The starting design was a nanobody (VHH) of 121 residues, modelled against a bacterial integron cassette protein. All structures and effects described here came from computational prediction and may not reflect real binding. Residues are numbered sequentially along each chain, not by an antibody scheme.

Target: MKSKKNGKNTLKVEVQNISRHGFWLFVKDKEYFLTFKQFPWFKEAKVSEIQNVQLNHEHHINWPSLDIDLELEALEKPEKYPMFYK

Starting design: QVQLVESGGGLVQAGGSLRLSCTASGYPFSKLGLAWYRQAPGKERELVAAINIDGGTNYADSVKGRFTISRDNTKNTVSLQMDSLKPEDTAVYYCNALIFDYEKKSLSSFWGQGTQVTVSS

Here is the predicted structure of the unmutated complex.
Amino acid sequence: MKSKKNGKNTLKVEVQNISRHGFWLFVKDKEYFLTFKQFPWFKEAKVSEIQNVQLNHEHHINWPSLDIDLELEALEKPEKYPMFYK
Amino acid sequence: QVQLVESGGGLVQAGGSLRLSCTASGYPFSKLGLAWYRQAPGKERELVAAINIDGGTNYADSVKGRFTISRDNTKNTVSLQMDSLKPEDTAVYYCNALIFDYEKKSLSSFWGQGTQVTVSS
Repeated sequence: MKSKKNGKNTLKVEVQNISRHGFWLFVKDKEYFLTFKQFPWFKEAKVSEIQNVQLNHEHHINWPSLDIDLELEALEKPEKYPMFYK
Repeated sequence: QVQLVESGGGLVQAGGSLRLSCTASGYPFSKLGLAWYRQAPGKERELVAAINIDGGTNYADSVKGRFTISRDNTKNTVSLQMDSLKPEDTAVYYCNALIFDYEKKSLSSFWGQGTQVTVSS
């Protein structure tokens, strides 16, 4: 994967194990499971689009080909907070 | 830009009550997920209560039965009614808004500046 970096703000994020229900997102040394139910923009996306992910300024997880931007802090405790989208 | 302004903090005796209020602006209020967190000196910030856009609530075990979160979409406010207060409830209380914007494909979080609650014995 793109773990070989030569500068600041290099890739510290990776998508793994895409299934019909969602995918795993690894950010630094933590992992999050993002479901298509909670983040429906990914459901019809190509695998290459979901895998094209970057971490901006240690705070934002961005999918440039999908135009999706998720703040890292907002993902850290999703199971404890009621999801606002139904 | 979403702005959150807390009010209602102060000094109260143990066993008493206090009501915190947080007014939100800069985003349609009915679309905000809202929560109260607290942080005591030397401790990590912890969730106290949350209320989602459909009114569903969640509480920390330490406050269940004593605290009630509510929202008023006509006044753009989220409130925390705190009853049967204990000295261990002493902390800075922070309002938090979570925005899931389906059209912009974004998830973001905003914090107020906090309001001090002090419970004396």

The nanobody bound mainly through CDR3 in the model. Its Lys105, Leu107 and Ser109 made backbone hydrogen bonds along the target strand at Asp69 and Glu71, while its Phe100 and Tyr102 lay against an aromatic patch around target Phe39 and Trp41. CDR2 met the target's C-terminal loop at Pro82 and Phe84, and framework residues Tyr37 and Trp111 reached target Tyr81 and Glu73, respectively. Each round made replacements in the parent sequence, the best design up to that point, and was compared with it.

## Round 1: Asn58→Val

Asn58 in CDR2 only grazed target Lys80. The variant's predicted grip tightened, and it became the parent sequence. Val58 held no steady contact itself, so its own contacts did not explain the gain. Elsewhere, binder Arg45 formed a salt bridge with target Glu73, and binder Leu47 and Leu98 reached target Pro78 and Lys77.

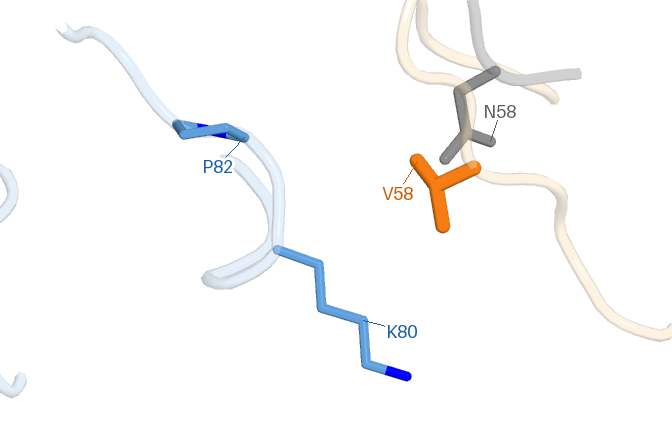
Asn58→Val near target Lys80 and Pro82, with the old side chain gray, the new one orange and target residues blue. In every panel, a dashed line is a polar contact in that particular model; some don't hold up in repeat predictions, and the text doesn't count them.

## Round 2: Lys105→Glu

Lys105 in CDR3 lay against target Trp41, Asp67 and Ile68, hydrogen-bonded to the Leu66 backbone and paired its backbone with Asp69. The predicted effect was strongly unfavorable. No reliable binding arrangement emerged, probably because glutamate lacks lysine's long, amine-tipped chain and brings negative charge to an acidic strand.

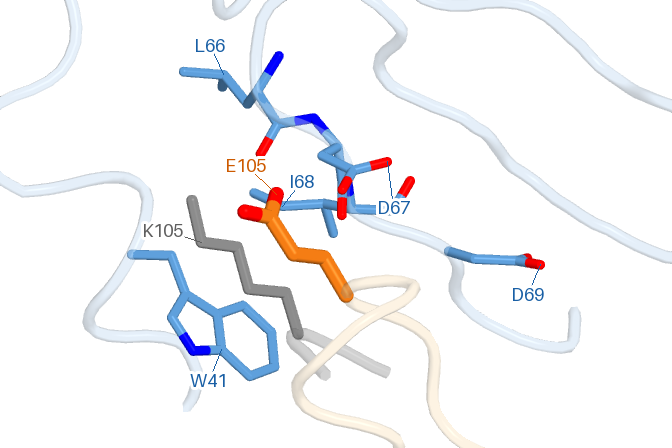
Lys105→Glu, overlaid on the parent's pose, with target Trp41 and Leu66 to Asp69.

## Round 3: Leu34→Phe and Ser108→Gly

Leu34 in CDR1 made a backbone hydrogen bond to target Tyr81, and Ser108 in CDR3 brushed target Glu71 and Ala74. Predicted binding was impaired. Phe34 kept no steady contact, Gly108 remained marginal, and binder Leu47 and Leu107 lost target Pro78 and Met83. Either added bulk at 34 or added flexibility at 108 could have been responsible.

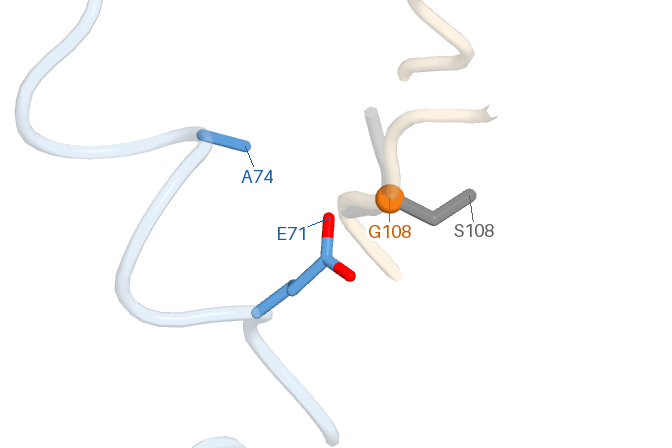
Ser108→Gly beside target Glu71 and Ala74.

## Round 4: Ser108→Arg and Ser109→Thr

Ser108 sat at the fringe of target Glu71 and Ala74, and Ser109 bonded to Glu71 through its backbone. The modelled grip tightened, and both replacements entered the parent sequence. Arg108 rested against Glu71, while Thr109 kept the backbone bond and added contact with target Glu73 and Ala74. Arginine plausibly suited the acidic surface and threonine the extended backbone, although their contributions were not separated.

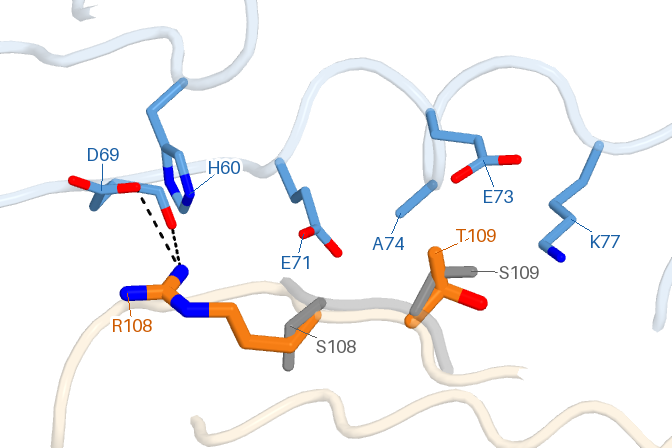
Ser108→Arg and Ser109→Thr with target Asp69, Glu71, Glu73, Ala74 and Lys77.

## Round 5: Gly56→Ile, Phe100→Leu and Ser106→Thr

Gly56 in CDR2 skimmed target Pro82. In CDR3, Phe100 contacted target Phe39, Trp41, Phe84 and Tyr85, and Ser106 lightly met Trp41 and Asp69. The computed effect on binding was favorable, and all three were carried forward. Ile56 settled against Pro82, Leu100 kept the aromatic contacts except Tyr85, and Thr106 stayed peripheral. Binder Asn52 also gained a hydrogen bond to the Pro82 backbone. A closer fit to the C-terminal loop may have helped, but no single replacement could be credited.

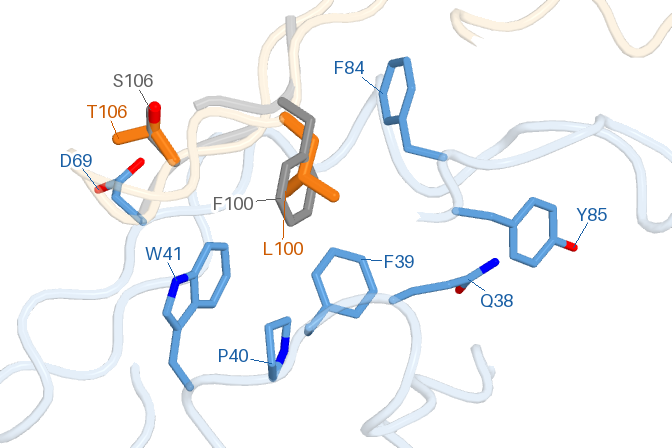
Phe100→Leu and Ser106→Thr with target Phe39, Trp41, Asp69, Phe84 and Tyr85.

## Round 6: Ala35→Trp

Ala35 in CDR1 sat against target Tyr81. In the prediction, binding was impaired. Trp35 only grazed Tyr81, binder Ala50 lost Tyr81 and Pro82, and binder Asn52 lost its bond to Pro82. The large ring probably displaced a loop that alanine had let approach closely.

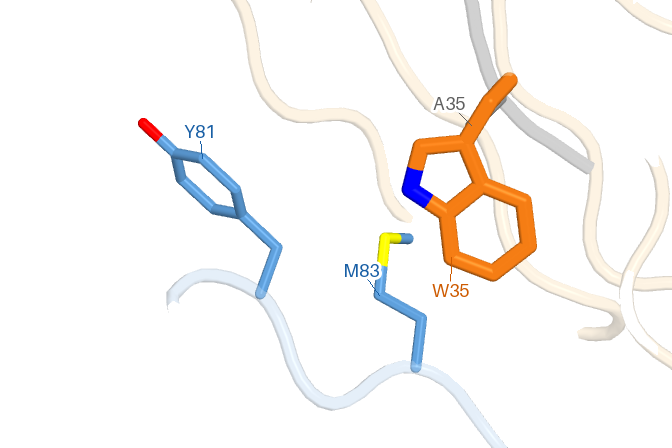
Ala35→Trp beside target Tyr81 and Met83.

## Round 7: Leu34→Tyr, Tyr102→Glu and Thr109→Leu

Leu34 brushed target Tyr81. Tyr102 lay on target Pro40 and Trp41, with a backbone bond to the latter, and Thr109 engaged target Glu71, Glu73, Ala74 and Lys77. The predicted grip loosened sharply, and the nanobody shifted position. Tyr34 skimmed Met83, Glu102 kept only the backbone bond, and Leu109 lost Ala74 and the hydrogen bond to Lys77 while reaching Tyr81. Losing the ring at 102 or the hydroxyl at 109 may each have contributed.

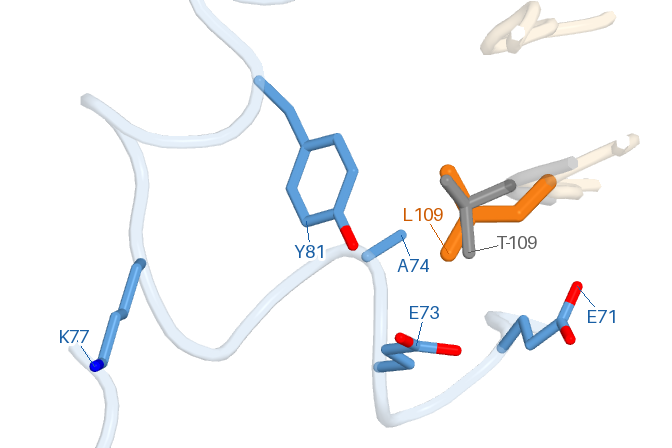
Thr109→Leu with target Glu71, Glu73, Ala74, Lys77 and Tyr81.

## Round 8: Gly33→Arg

Gly33 in CDR1 made slight contact with target Tyr81 and Phe84. The expected effect on binding was unfavorable. Arg33 leaned on Phe84, but binder Leu47 lost target Pro78, and binder Ala50 and Asn52 lost interactions with Pro82. The long side chain apparently gained its contact at the expense of the surrounding fit.

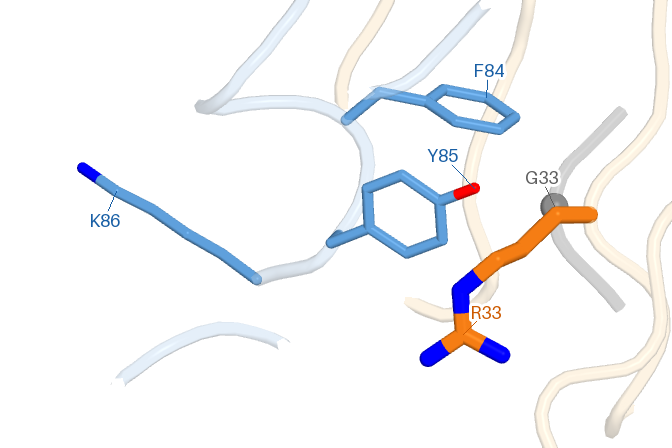
Gly33→Arg near target Phe84, Tyr85 and Lys86.

## Round 9: Leu107→Trp

Leu107 in CDR3 nestled among target Phe39, Leu70, Ala74 and Leu75, its backbone paired with Asp69 and Glu71. Predicted binding was severely impaired, and the variant could not be placed with confidence. This hydrophobic pocket was probably too tight for an aromatic ring.

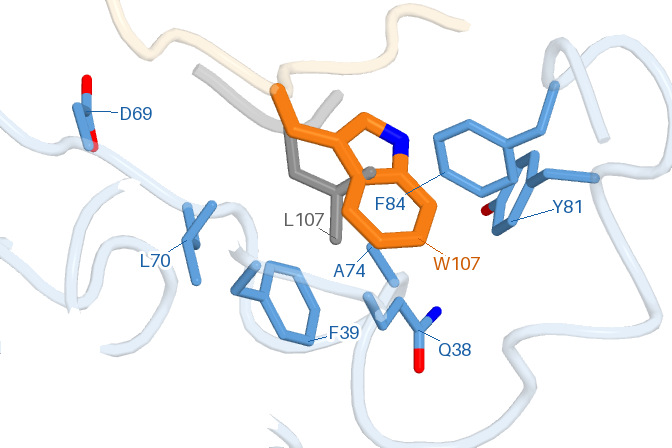
Leu107→Trp with target Phe39, Leu70, Ala74 and neighboring residues.

## Round 10: Ile99→Val, Leu107→Phe and Arg108→Ser

Within CDR3, Ile99 grazed target Phe84 and Leu107 occupied its pocket. Arg108 contacted target Glu71 and, in this parent, made a salt bridge and a hydrogen bond with Asp69. The modelled grip loosened greatly, leaving no dependable complex. Crowding of the pocket and loss of the charge pair were both plausible causes.

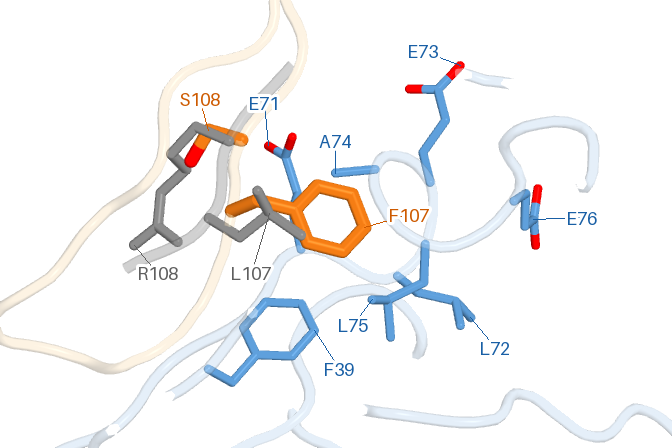
Leu107→Phe and Arg108→Ser, overlaid on the parent's pose, with target Phe39 and Glu71 to Glu76.

## Round 11: Asn96→Arg and Lys105→Gly

Asn96, at the base of CDR3, hydrogen-bonded to target Lys77, and Lys105 spanned target Trp41 and Leu66 to Asp69. The predicted effect was highly unfavorable, and the binding position became uncertain. Arginine may have repelled Lys77, while glycine removed the side chain that had reached across the strand.

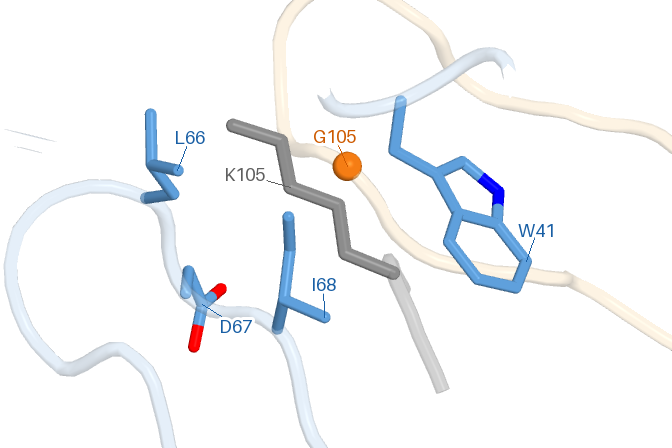
Lys105→Gly with target Trp41, Leu66, Asp67 and Ile68.

## Round 12: Lys105→Tyr

Lys105, with the same contacts to target Trp41 and the strand, was replaced alone. Computed binding was severely impaired, with no trustworthy placement. Since an uncharged residue also failed, repulsion alone was an unlikely explanation for round 2. The site seemed to need lysine's slender shape, its positive tip, or both.

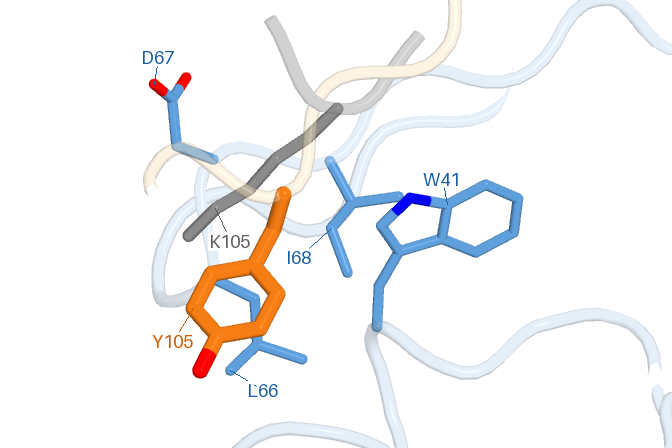
Lys105→Tyr with target Trp41, Leu66, Asp67 and Ile68.

## Round 13: Ile56→Ser and Val58→Leu

In CDR2, Ile56 rested on target Pro82, and Val58 now contacted Lys80 and Pro82. The predicted grip neither tightened nor loosened appreciably, and the parent sequence was retained. Ser56 only brushed Pro82, Leu58 had no steady partner, and binder Tyr59 lost its backbone bond to Lys80. These peripheral contacts therefore appeared dispensable.

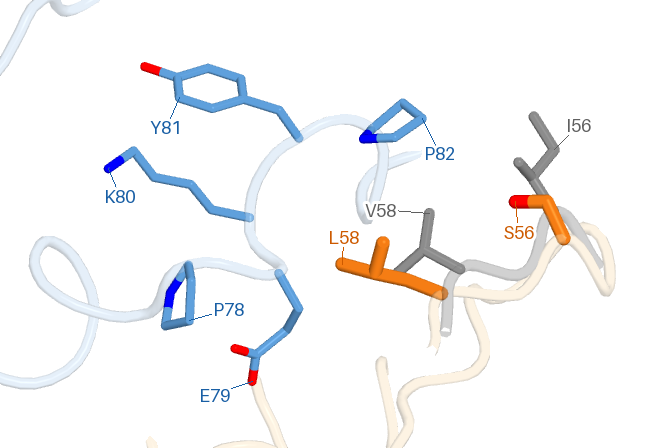
Ile56→Ser and Val58→Leu beside target Pro78 to Pro82.

## Round 14: Leu98→Phe

Leu98 in CDR3 sat among target Ala74, Tyr81, Met83 and Phe84. The modelled effect on binding was unfavorable. Phe98 kept all but Phe84, binder Ile53 moved from target Phe84 to Tyr85, and binder Leu47 and Tyr59 lost their links to Pro78 and Lys80. The flat ring probably supported the target loop less well than branched leucine.

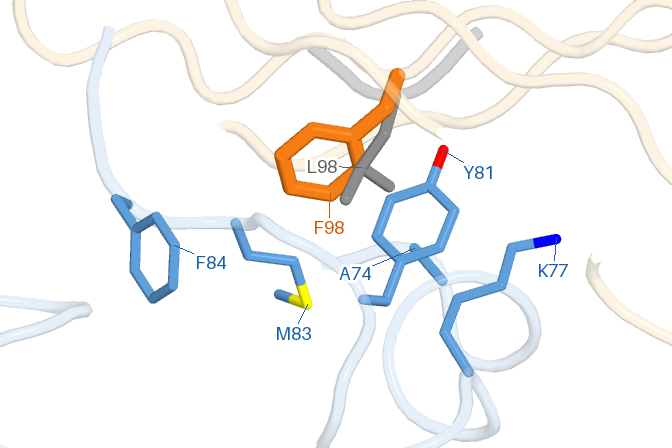
Leu98→Phe with target Ala74, Tyr81, Met83 and Phe84.

## Round 15: Ile53→Val, Tyr102→Pro and Lys105→Asp

Ile53 in CDR2 contacted target Phe84 and Lys86, Tyr102 covered Pro40 and Trp41, and Lys105 lay along the strand. Predicted binding was greatly impaired, and no convincing complex formed. Given the earlier single replacements, losing Lys105 could have sufficed, although proline also removed the ring and backbone amide hydrogen at 102.

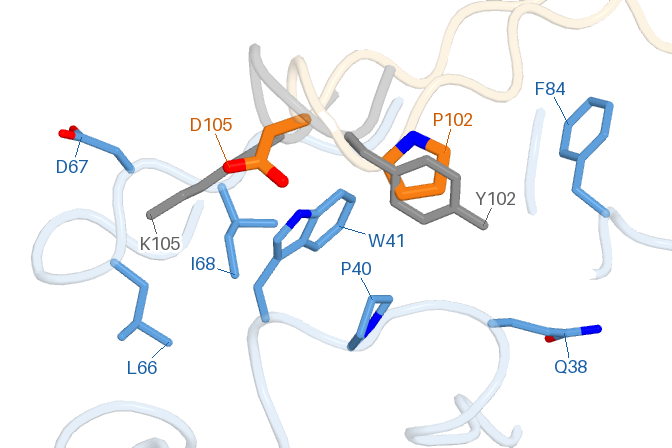
Tyr102→Pro and Lys105→Asp, overlaid on the parent's pose, with target Pro40, Trp41 and Leu66 to Ile68.

## Round 16: Leu107→Phe

Leu107, enclosed by target Phe39, Leu70, Ala74 and Leu75, was replaced alone. The expected grip loosened drastically, and the nanobody had no well-defined position. This replacement was thus enough to account for round 10 and, like tryptophan, suggested a pocket too small for rings.

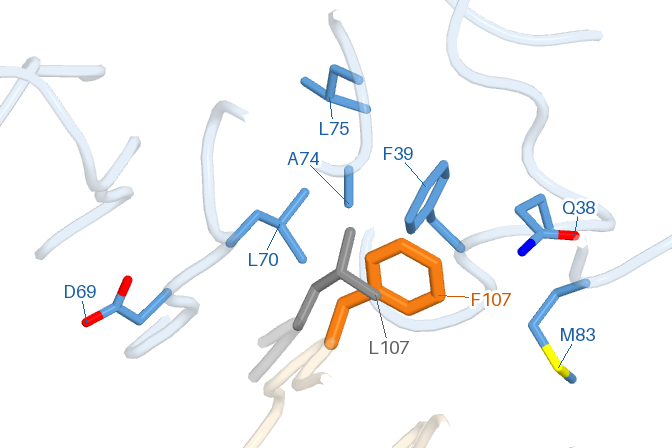
Leu107→Phe with target Phe39, Leu70, Ala74 and Leu75.

## Round 17: Val58→Gln, Leu98→Met and Leu100→Met

Val58 contacted target Lys80 and Pro82, Leu98 linked Ala74 with Tyr81, Met83 and Phe84, and Leu100 met Phe39, Trp41 and Phe84. The predicted effect was unfavorable. Gln58 moved to target Glu79, both methionines lost Phe84, and Met98 also exchanged Tyr81 for Lys77. Unbranched side chains may have held the loop less firmly, though the replacements were not tested separately.

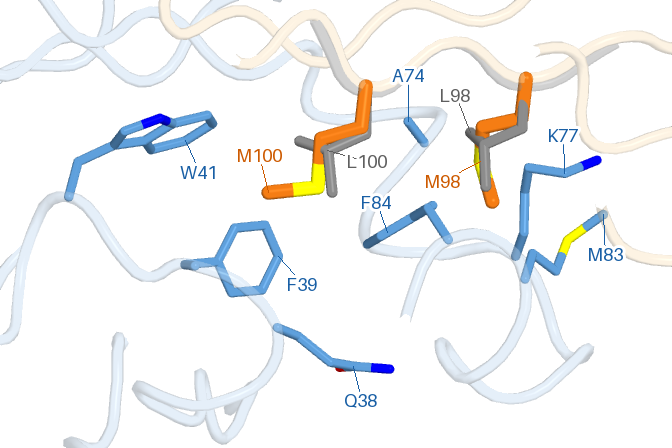
Leu98→Met and Leu100→Met with target Phe39, Trp41, Ala74, Lys77, Met83 and Phe84.

## Round 18: Leu98→Pro

Leu98 again began among target Ala74, Tyr81, Met83 and Phe84. Modelled binding was severely impaired. Pro98 merely skimmed Tyr81, and binder Ala50 and Leu100 lost target Pro82 and Phe84. Proline probably left the hydrophobic cluster unfilled and distorted the base of CDR3.

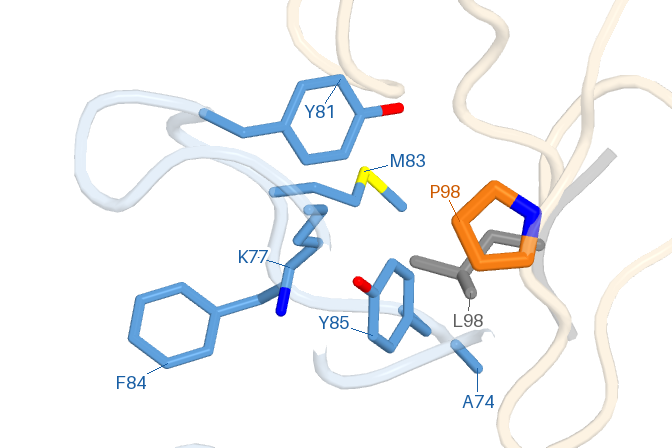
Leu98→Pro with target Ala74, Tyr81, Met83 and Phe84.

## Resulting design and target preferences

The best design was the parent sequence established in round 5, carrying Asn58→Val, Gly56→Ile, Phe100→Leu, Ser106→Thr, Ser108→Arg and Ser109→Thr. It was predicted to bind far better than the starting design, with a confidently modelled interface.

Final design: QVQLVESGGGLVQAGGSLRLSCTASGYPFSKLGLAWYRQAPGKERELVAAINIDGITVYADSVKGRFTISRDNTKNTVSLQMDSLKPEDTAVYYCNALILDYEKKTLRTFWGQGTQVTVSS

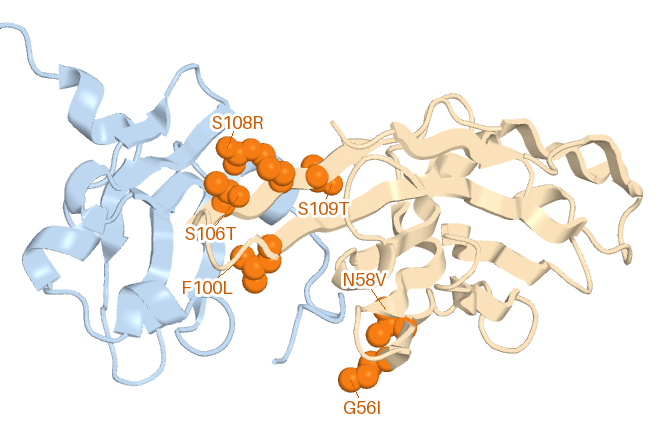
The whole final complex, with the target pale blue, the binder pale orange and side chains that differ from the start as orange spheres.

The predictions favored a CDR3 paired with the target strand at Asp69 and Glu71 and anchored by inherited side chains. These were lysine at binder position 105, beside target Trp41 and Asp67, and leucine at 107, in the pocket of target Phe39, Leu70, Ala74 and Leu75. Leucine was also preferred at 98, against target Tyr81, Met83 and Phe84. Evidence from combined replacements further supported leucine at 100 and tyrosine at 102 on the aromatic patch, with arginine at 108 and threonine at 109 along the acidic stretch.

The target's C-terminal loop was best accommodated by small residues at binder positions 33 and 35, whereas 56 and 58 tolerated some variation. The predictions argued against replacing Lys105, placing aromatic rings at 107 or 98, introducing proline at 98, or adding bulk to CDR1.